Mutating a minibinder against a clostridial 2'-5' RNA ligase

The starting design is a helical minibinder of 84 residues, modelled with its first helix and the following loop lying across the target, a 2'-5' RNA ligase from an unclassified Clostridium. Everything said here about binding, structures and outcomes alike, comes from computational prediction and has not been measured.

The target sequence is MEAITQYANEELWEHEWEREYKYGVILFIPPEPLLSMVNQLRQKYDNFSAEGCCAHISLTMPLKCPLTIEGINEIQKKLSNFNRFNVQYGPFINFLPVANGVVLEIKEQEKFEKLYKIIESVESIEFYSRKWSFKAHMTIAEFISKDDTLALTEELNKNLIQGSFICHRVSYMVPNQDMVFEKIMDFNLK

The starting binder sequence is SFSLSDDPDDLESLLQALFDLFFDFPGPLSEETFESKVDRAAESSADELKSMNPSPEEIEEALSGMTPGQRYFMERVIDRALAR

Along the first helix, the binder's Leu15 and Phe19 rest against target Trp132, while its Leu14, Leu18, Leu21 and Phe22 cover target Val98, Ala99, Phe95 and Phe143. In the next loop, binder Asp24 hydrogen bonds to target His56, Ser58 and Thr139, and binder Phe25 sits among target Tyr21, Cys53, His56 and Phe181. The second helix runs past target Phe48 and Phe143, and the later helices reach target Lys131 and Glu20. Each design below mutates the current lead, initially this starting binder, and is compared with it.

The first design changes leucine 4 to alanine and phenylalanine 19 to lysine, and is predicted to be very harmful. Leu4, near the binder's N terminus, lay against target Ile93, Phe95, Lys135 and His137, and Phe19 against target Trp132. The mutant cannot be placed on the target with confidence. Shrinking one hydrophobic side chain and charging another plausibly weakens both patches, but the blame cannot be divided. Neither mutation is kept.

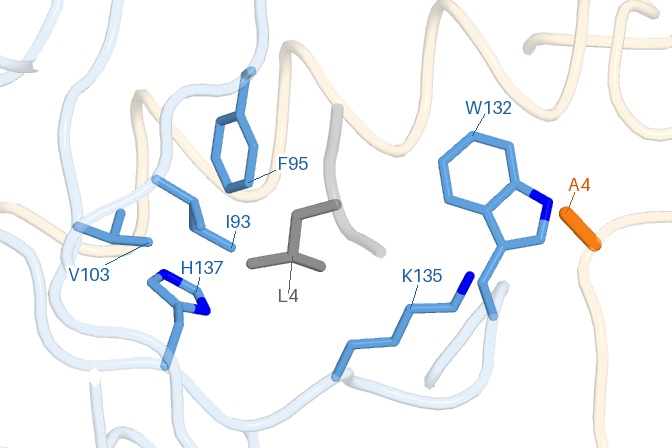
Leucine 4 to alanine, laid onto the earlier pose near target Ile93, Phe95 and His137, with the old side chain gray, the new one orange and target residues blue. In every panel, a dashed line is a polar contact in that particular model; a bond that most other predictions lack is treated as absent in the text.

Changing phenylalanine 2 to methionine and proline 26 to serine is expected to make little difference. At the binder's tip, Phe2 leaned on target Gln109 and Lys135, whereas methionine only grazes Lys135. Loop residue 26 trades target Trp17 for Ser49. These original contacts seem dispensable, and the lead stays.

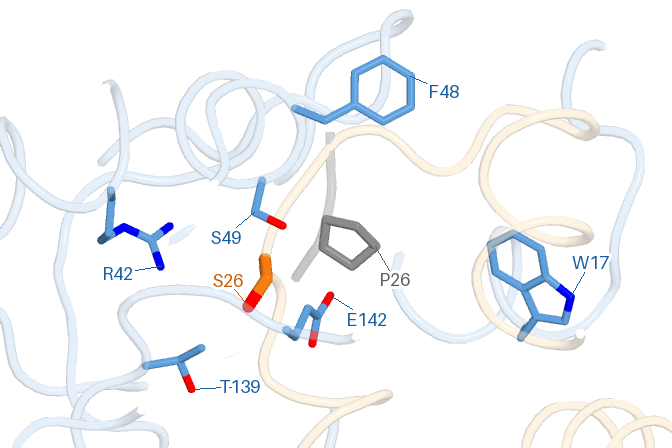
Proline 26 to serine, with target Trp17, Phe48 and Ser49.

Glutamate 12 to aspartate, together with glutamine 16 to glutamate, is expected to help. Both are in the first helix. Asp12 keeps the hydrogen bond to target Trp132, now also packs against it, and gains a salt bridge to target Lys131. The binder's Glu16 stays on Trp132 but loses a hydrogen bond to the backbone of target Ser133. The shorter acid may fit better beside the lysine, though neither mutation is tested alone. This becomes the current lead.

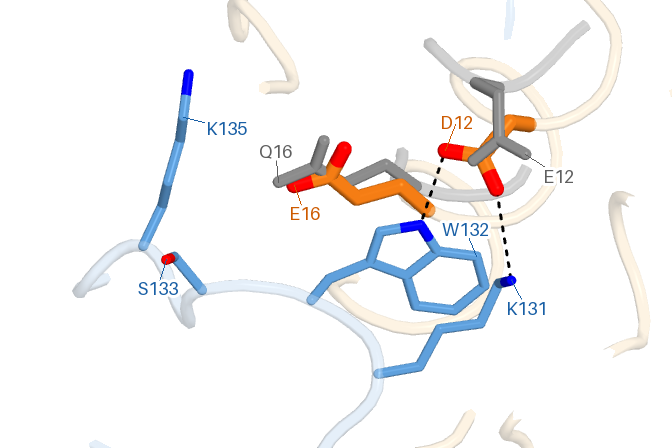
Glutamate 12 to aspartate and glutamine 16 to glutamate, with target Lys131, Trp132 and Ser133.

In the second helix, arginine 40 to asparagine with glutamate 43 to valine is predicted to be neutral. Arg40 only brushes target Glu142 and Ile144 in the lead, while asparagine settles against target Phe143, Ile144 and Ser145 and hydrogen bonds to Asn100 and the Phe143 backbone. Position 43 has no lasting contact either way. Losses elsewhere, including binder Phe22 leaving target Ala99, may offset the additions. The pair is dropped.

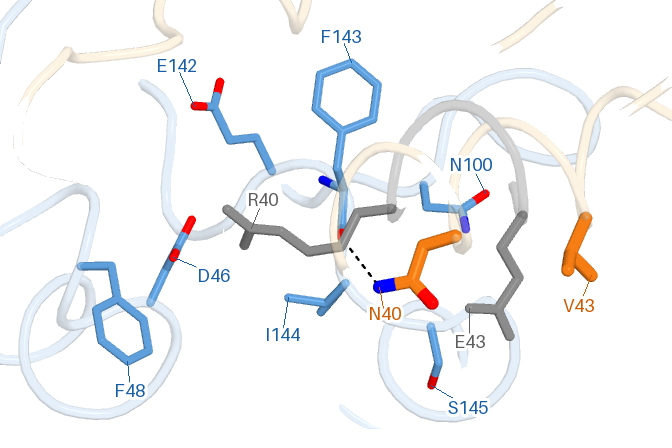
Arginine 40 to asparagine and glutamate 43 to valine, with target Asn100, Phe143 and Ser145.

Tyrosine 72 to glutamate, in the fourth helix, is predicted to be harmless. The tyrosine hardly reached target His15, whereas glutamate hydrogen bonds to it and to the backbone of target Glu16. Such peripheral bonds may be worth little in competition with water, and the lead is unchanged.

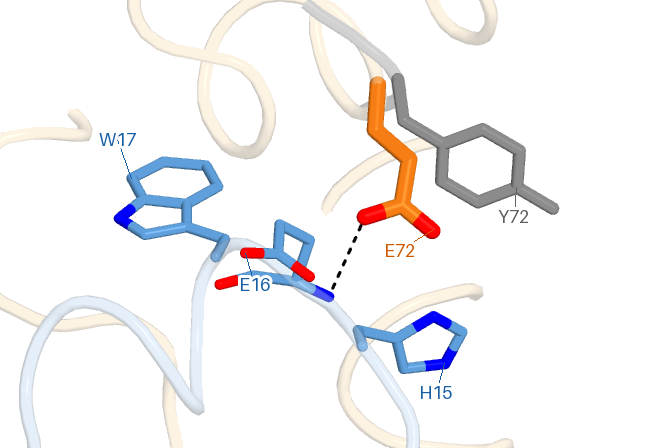
Tyrosine 72 to glutamate, with target His15, Glu16 and Trp17.

Serine 64 to glutamate is expected neither to help nor to hurt. This loop residue hydrogen bonds to target Lys131 through its own backbone, which glutamate does equally well, and the new acid forms no salt bridge. It is not carried forward.

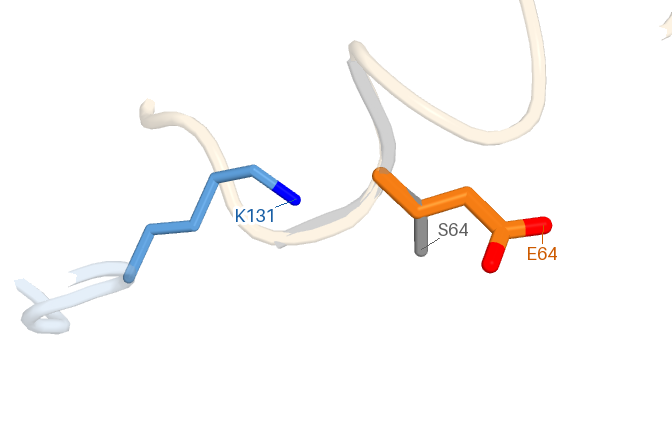
Serine 64 to glutamate, with target Lys131.

A design with leucine 14 to alanine and phenylalanine 25 to tryptophan is predicted to be about as good as the lead. Alanine still meets target Val98 from the first helix. Phe25 filled a pocket lined by target Tyr21, Val25, Leu27, Cys53, His56 and Phe181, but tryptophan, perhaps too bulky, only skims Tyr21, Ser49 and Glu142. New hydrogen bonds from binder Asp24 and Ser44 may compensate, although the contacts do not really explain so small a cost. The lead stands.

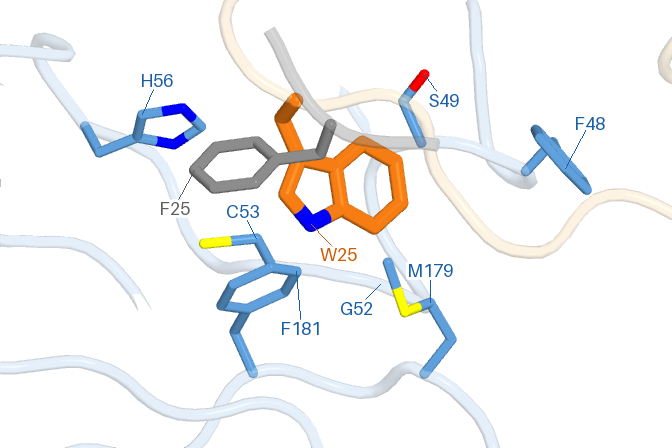
Phenylalanine 25 to tryptophan, with target Ser49, Cys53, His56 and Phe181.

Phenylalanine 19 to methionine, paired with proline 68 to isoleucine, is expected to hurt. Methionine still touches target Trp132, and isoleucine, in the fourth helix, packs against target Glu16, which proline scarcely reached. However, binder Asp12 loses its hold on target Lys131 and Trp132. The ring at 19 may help organize that patch, though the mutation at 68 could also be responsible. Both are discarded.

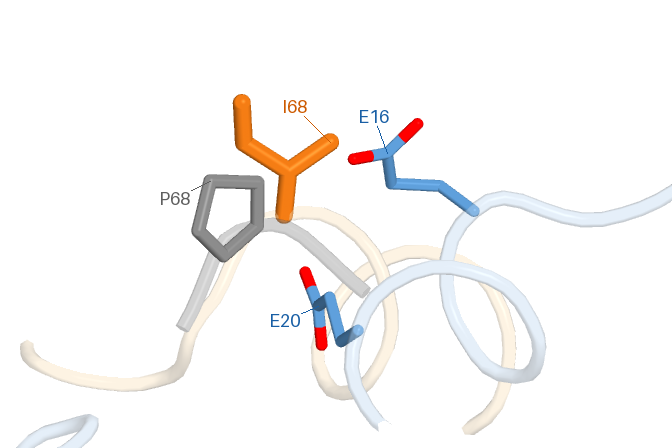
Proline 68 to isoleucine, with target Glu16 and Glu20.

Leucine 29 to methionine with arginine 40 to isoleucine is predicted to have no real effect. Loop residue Leu29 contacted target Trp13, Glu18, Asp178 and Met179; methionine instead lies on Trp17 and makes a backbone hydrogen bond to Glu18. Ile40 packs against target Asn100 and Phe143, where arginine was loosely engaged. This looks like an even exchange, and the lead stays.

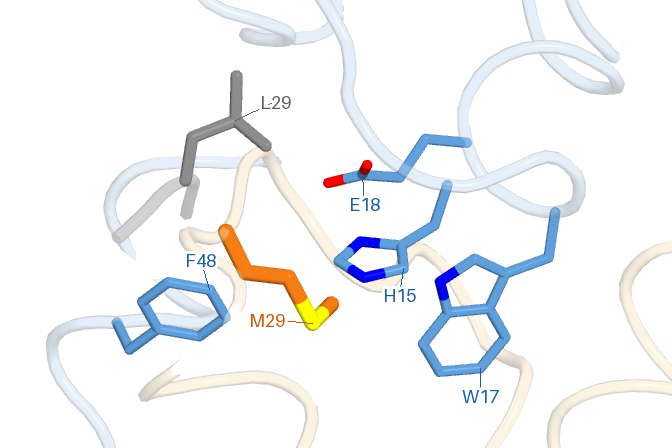
Leucine 29 to methionine, with the old binder laid onto the new pose beside target His15, Trp17 and Glu18.

The combination of aspartate 20 to leucine and serine 44 to lysine is predicted to be harmful. Leu20, in the first helix, keeps a backbone hydrogen bond to target His137 and adds contact with Phe134. Lys44, in the second, keeps target Ala99 and Asn100 and adds Phe143. Meanwhile binder Phe22 leaves target Ala99, and binder Leu29 loses its backbone bond to target Asp178. The larger side chains may disturb the fit, but the cause is unclear. Neither is retained.

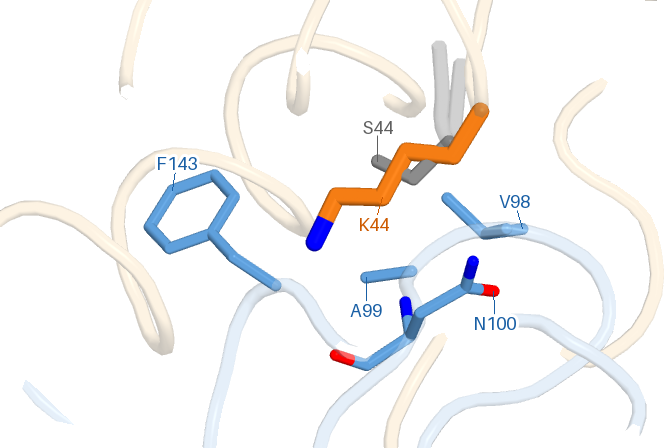
Serine 44 to lysine, with target Val98, Ala99, Asn100 and Phe143.

Proline 28 to lysine is predicted to be helpful. The proline sat against target Glu51 and Gly52, while lysine lies along target Asp178 and Met179. Its neighbor Leu29 moves toward target His15 and makes a backbone hydrogen bond to Glu18. Removing proline probably lets the loop resettle, and a positive charge should suit this acidic neighborhood, although no salt bridge appears. This design is now the current lead.

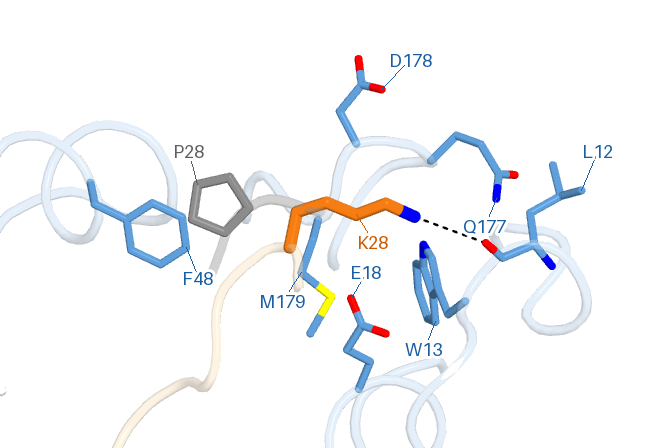
Proline 28 to lysine, with target Glu18, Asp178 and Met179.

Leucine 15 to phenylalanine plus phenylalanine 22 to leucine, both in the first helix, is expected to hurt. Position 15 remains on target Trp132. Phe22 spanned target Ala99, Glu142 and Phe143, but leucine reaches only Phe143, and binder Leu18 also leaves Ala99. Poorer coverage of that surface is a plausible cause, though the larger ring at 15 may contribute. The pair is set aside.

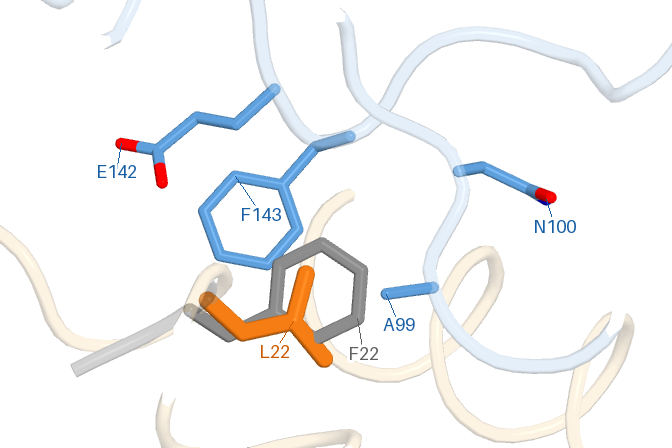
Phenylalanine 22 to leucine, with target Ala99, Glu142 and Phe143.

Phenylalanine 25 to methionine, combined with tyrosine 72 to glutamate, is expected to help. Methionine touches the same pocket residues as phenylalanine, and binder Asp24 and Leu29 gain contacts with target Trp17. Glu72 only grazes target His15 and Glu16. Since that mutation was neutral alone on an earlier lead, methionine is the likelier contributor, perhaps because its flexible chain fits the pocket with less strain. Both pass into the current lead.

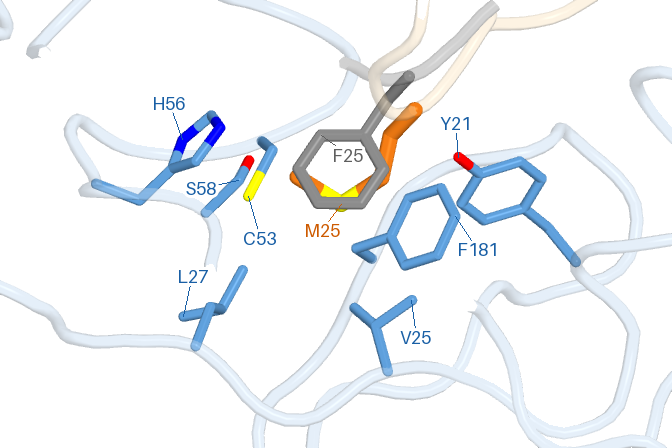
Phenylalanine 25 to methionine, with target Tyr21, Val25, Leu27, Cys53, His56 and Phe181.

On its own, arginine 40 to asparagine is predicted to be harmful. In this lead the arginine packs against target Phe143, Ile144 and Ser145. Asparagine keeps those contacts and repeats its earlier hydrogen bonds, but binder Phe22 loses target Ala99 and Glu142, and binder Asp24 loses its bond to target Trp17. Replacing arginine may cost more now that it is well seated, so it stays.

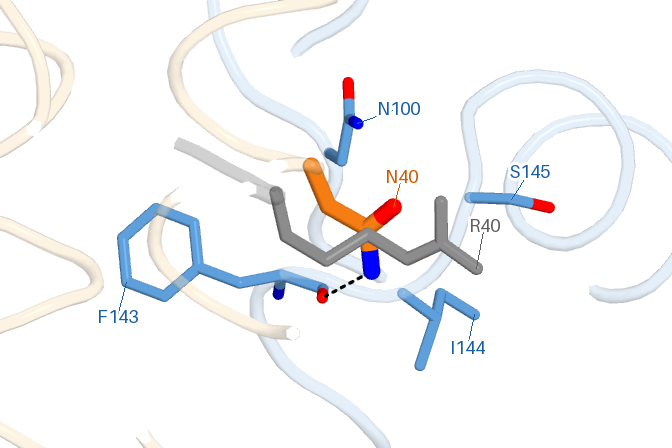
Arginine 40 to asparagine, with target Asn100, Phe143, Ile144 and Ser145.

Phenylalanine 22 to leucine with glycine 69 to lysine is expected to hurt. Leucine gives up target Ala99 and Glu142 and hardly reaches Phe143. Lys69, in the fourth helix, keeps the backbone bond to target Glu20 and extends onto Trp17 and Tyr21, while binder Asp24 loses its backbone bonds to those two residues. Lysine may crowd the loop, and Leu22 again covers less surface, so either could be at fault. The lead is unchanged.

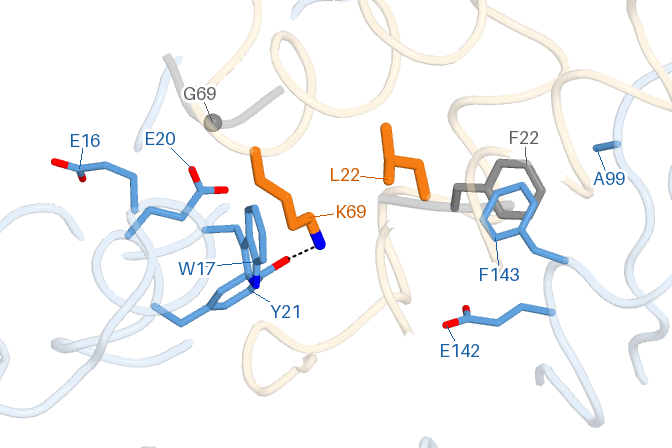
Glycine 69 to lysine and phenylalanine 22 to leucine, with target Trp17, Glu20, Tyr21 and Phe143.

Leucine 18 to isoleucine is predicted to be harmless. The first-helix leucine touched target Val98 and Ala99, and its isomer retains only Val98. That hydrophobic contact appears sufficient, but with no gain the leucine stays.

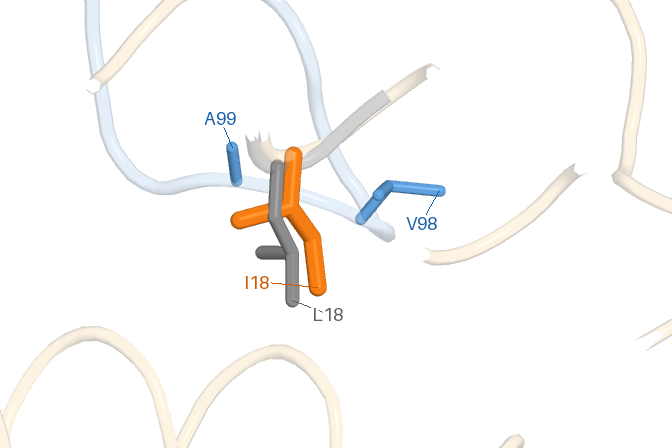
Leucine 18 to isoleucine, with target Val98 and Ala99.

Little change is expected from glutamate 48 to lysine with alanine 62 to serine. Glu48, in the second helix, merely brushed target Pro97, and lysine finds no stable partner. Third-helix residue 62 holds target Lys131 through its backbone either way. Neither side chain seems to matter much, and neither mutation is kept.

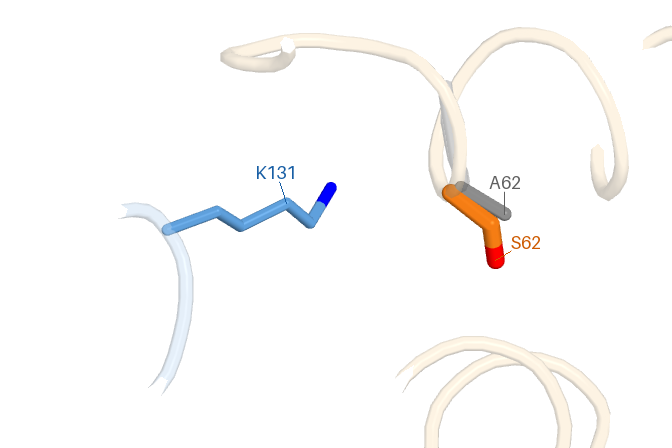
Alanine 62 to serine, with target Lys131.

Proline 68 to lysine and glutamate 72 to threonine together are predicted to be neutral. Lysine packs against target Glu16 and makes a backbone hydrogen bond to Glu20, both of which proline only grazed, while threonine loses the faint contact with target His15 and Glu16. This edge of the fourth helix appears tolerant, and the lead holds.

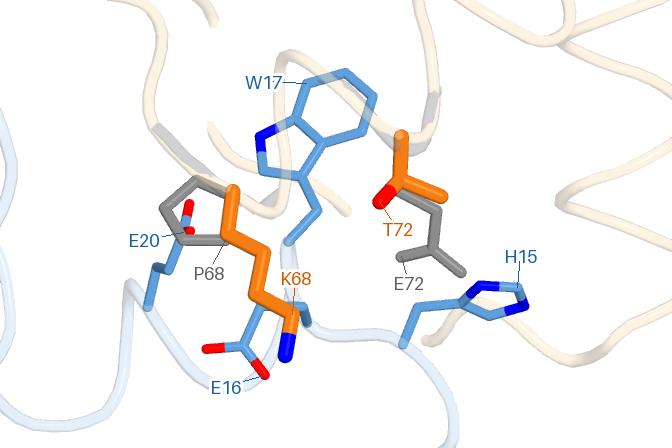
Proline 68 to lysine and glutamate 72 to threonine, with target His15, Glu16 and Glu20.

The best design overall carries Asp12, Glu16, Met25, Lys28 and Glu72. It is predicted to be far better than the start, with a confidently modelled interface.

Its sequence is SFSLSDDPDDLDSLLEALFDLFFDMPGKLSEETFESKVDRAAESSADELKSMNPSPEEIEEALSGMTPGQREFMERVIDRALAR

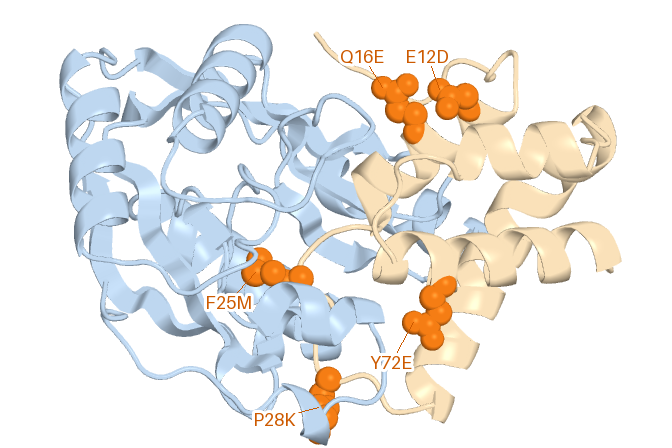
The whole final complex, with the target pale blue, the binder pale orange and side chains that differ from the start as orange spheres.

The predictions favor a binder whose first helix presents hydrophobic side chains to two target surfaces: Leu15 and Phe19 to Trp132, and Leu21 and Phe22 to the patch around Ala99 and Phe143. Every design replacing Phe19 or Phe22 fares worse, although always alongside another mutation. Acids at binder positions 12 and 16 are favored as a pair, with aspartate reaching target Lys131. In the loop, the preferred arrangement has Asp24 bonded to target His56 and Ser58, a flexible methionine at 25 in the pocket by target Tyr21 and Phe181, and lysine at 28 beside target Asp178.

The same predictions argue against combining alanine at binder position 4 with lysine at 19, against leucine at 20 with lysine at 44, and against asparagine at 40 once arginine is seated there. Binder positions 62 and 64, which hold the target through their backbone, tolerate the substitutions tried, and extra peripheral hydrogen bonds alone bring little expected gain.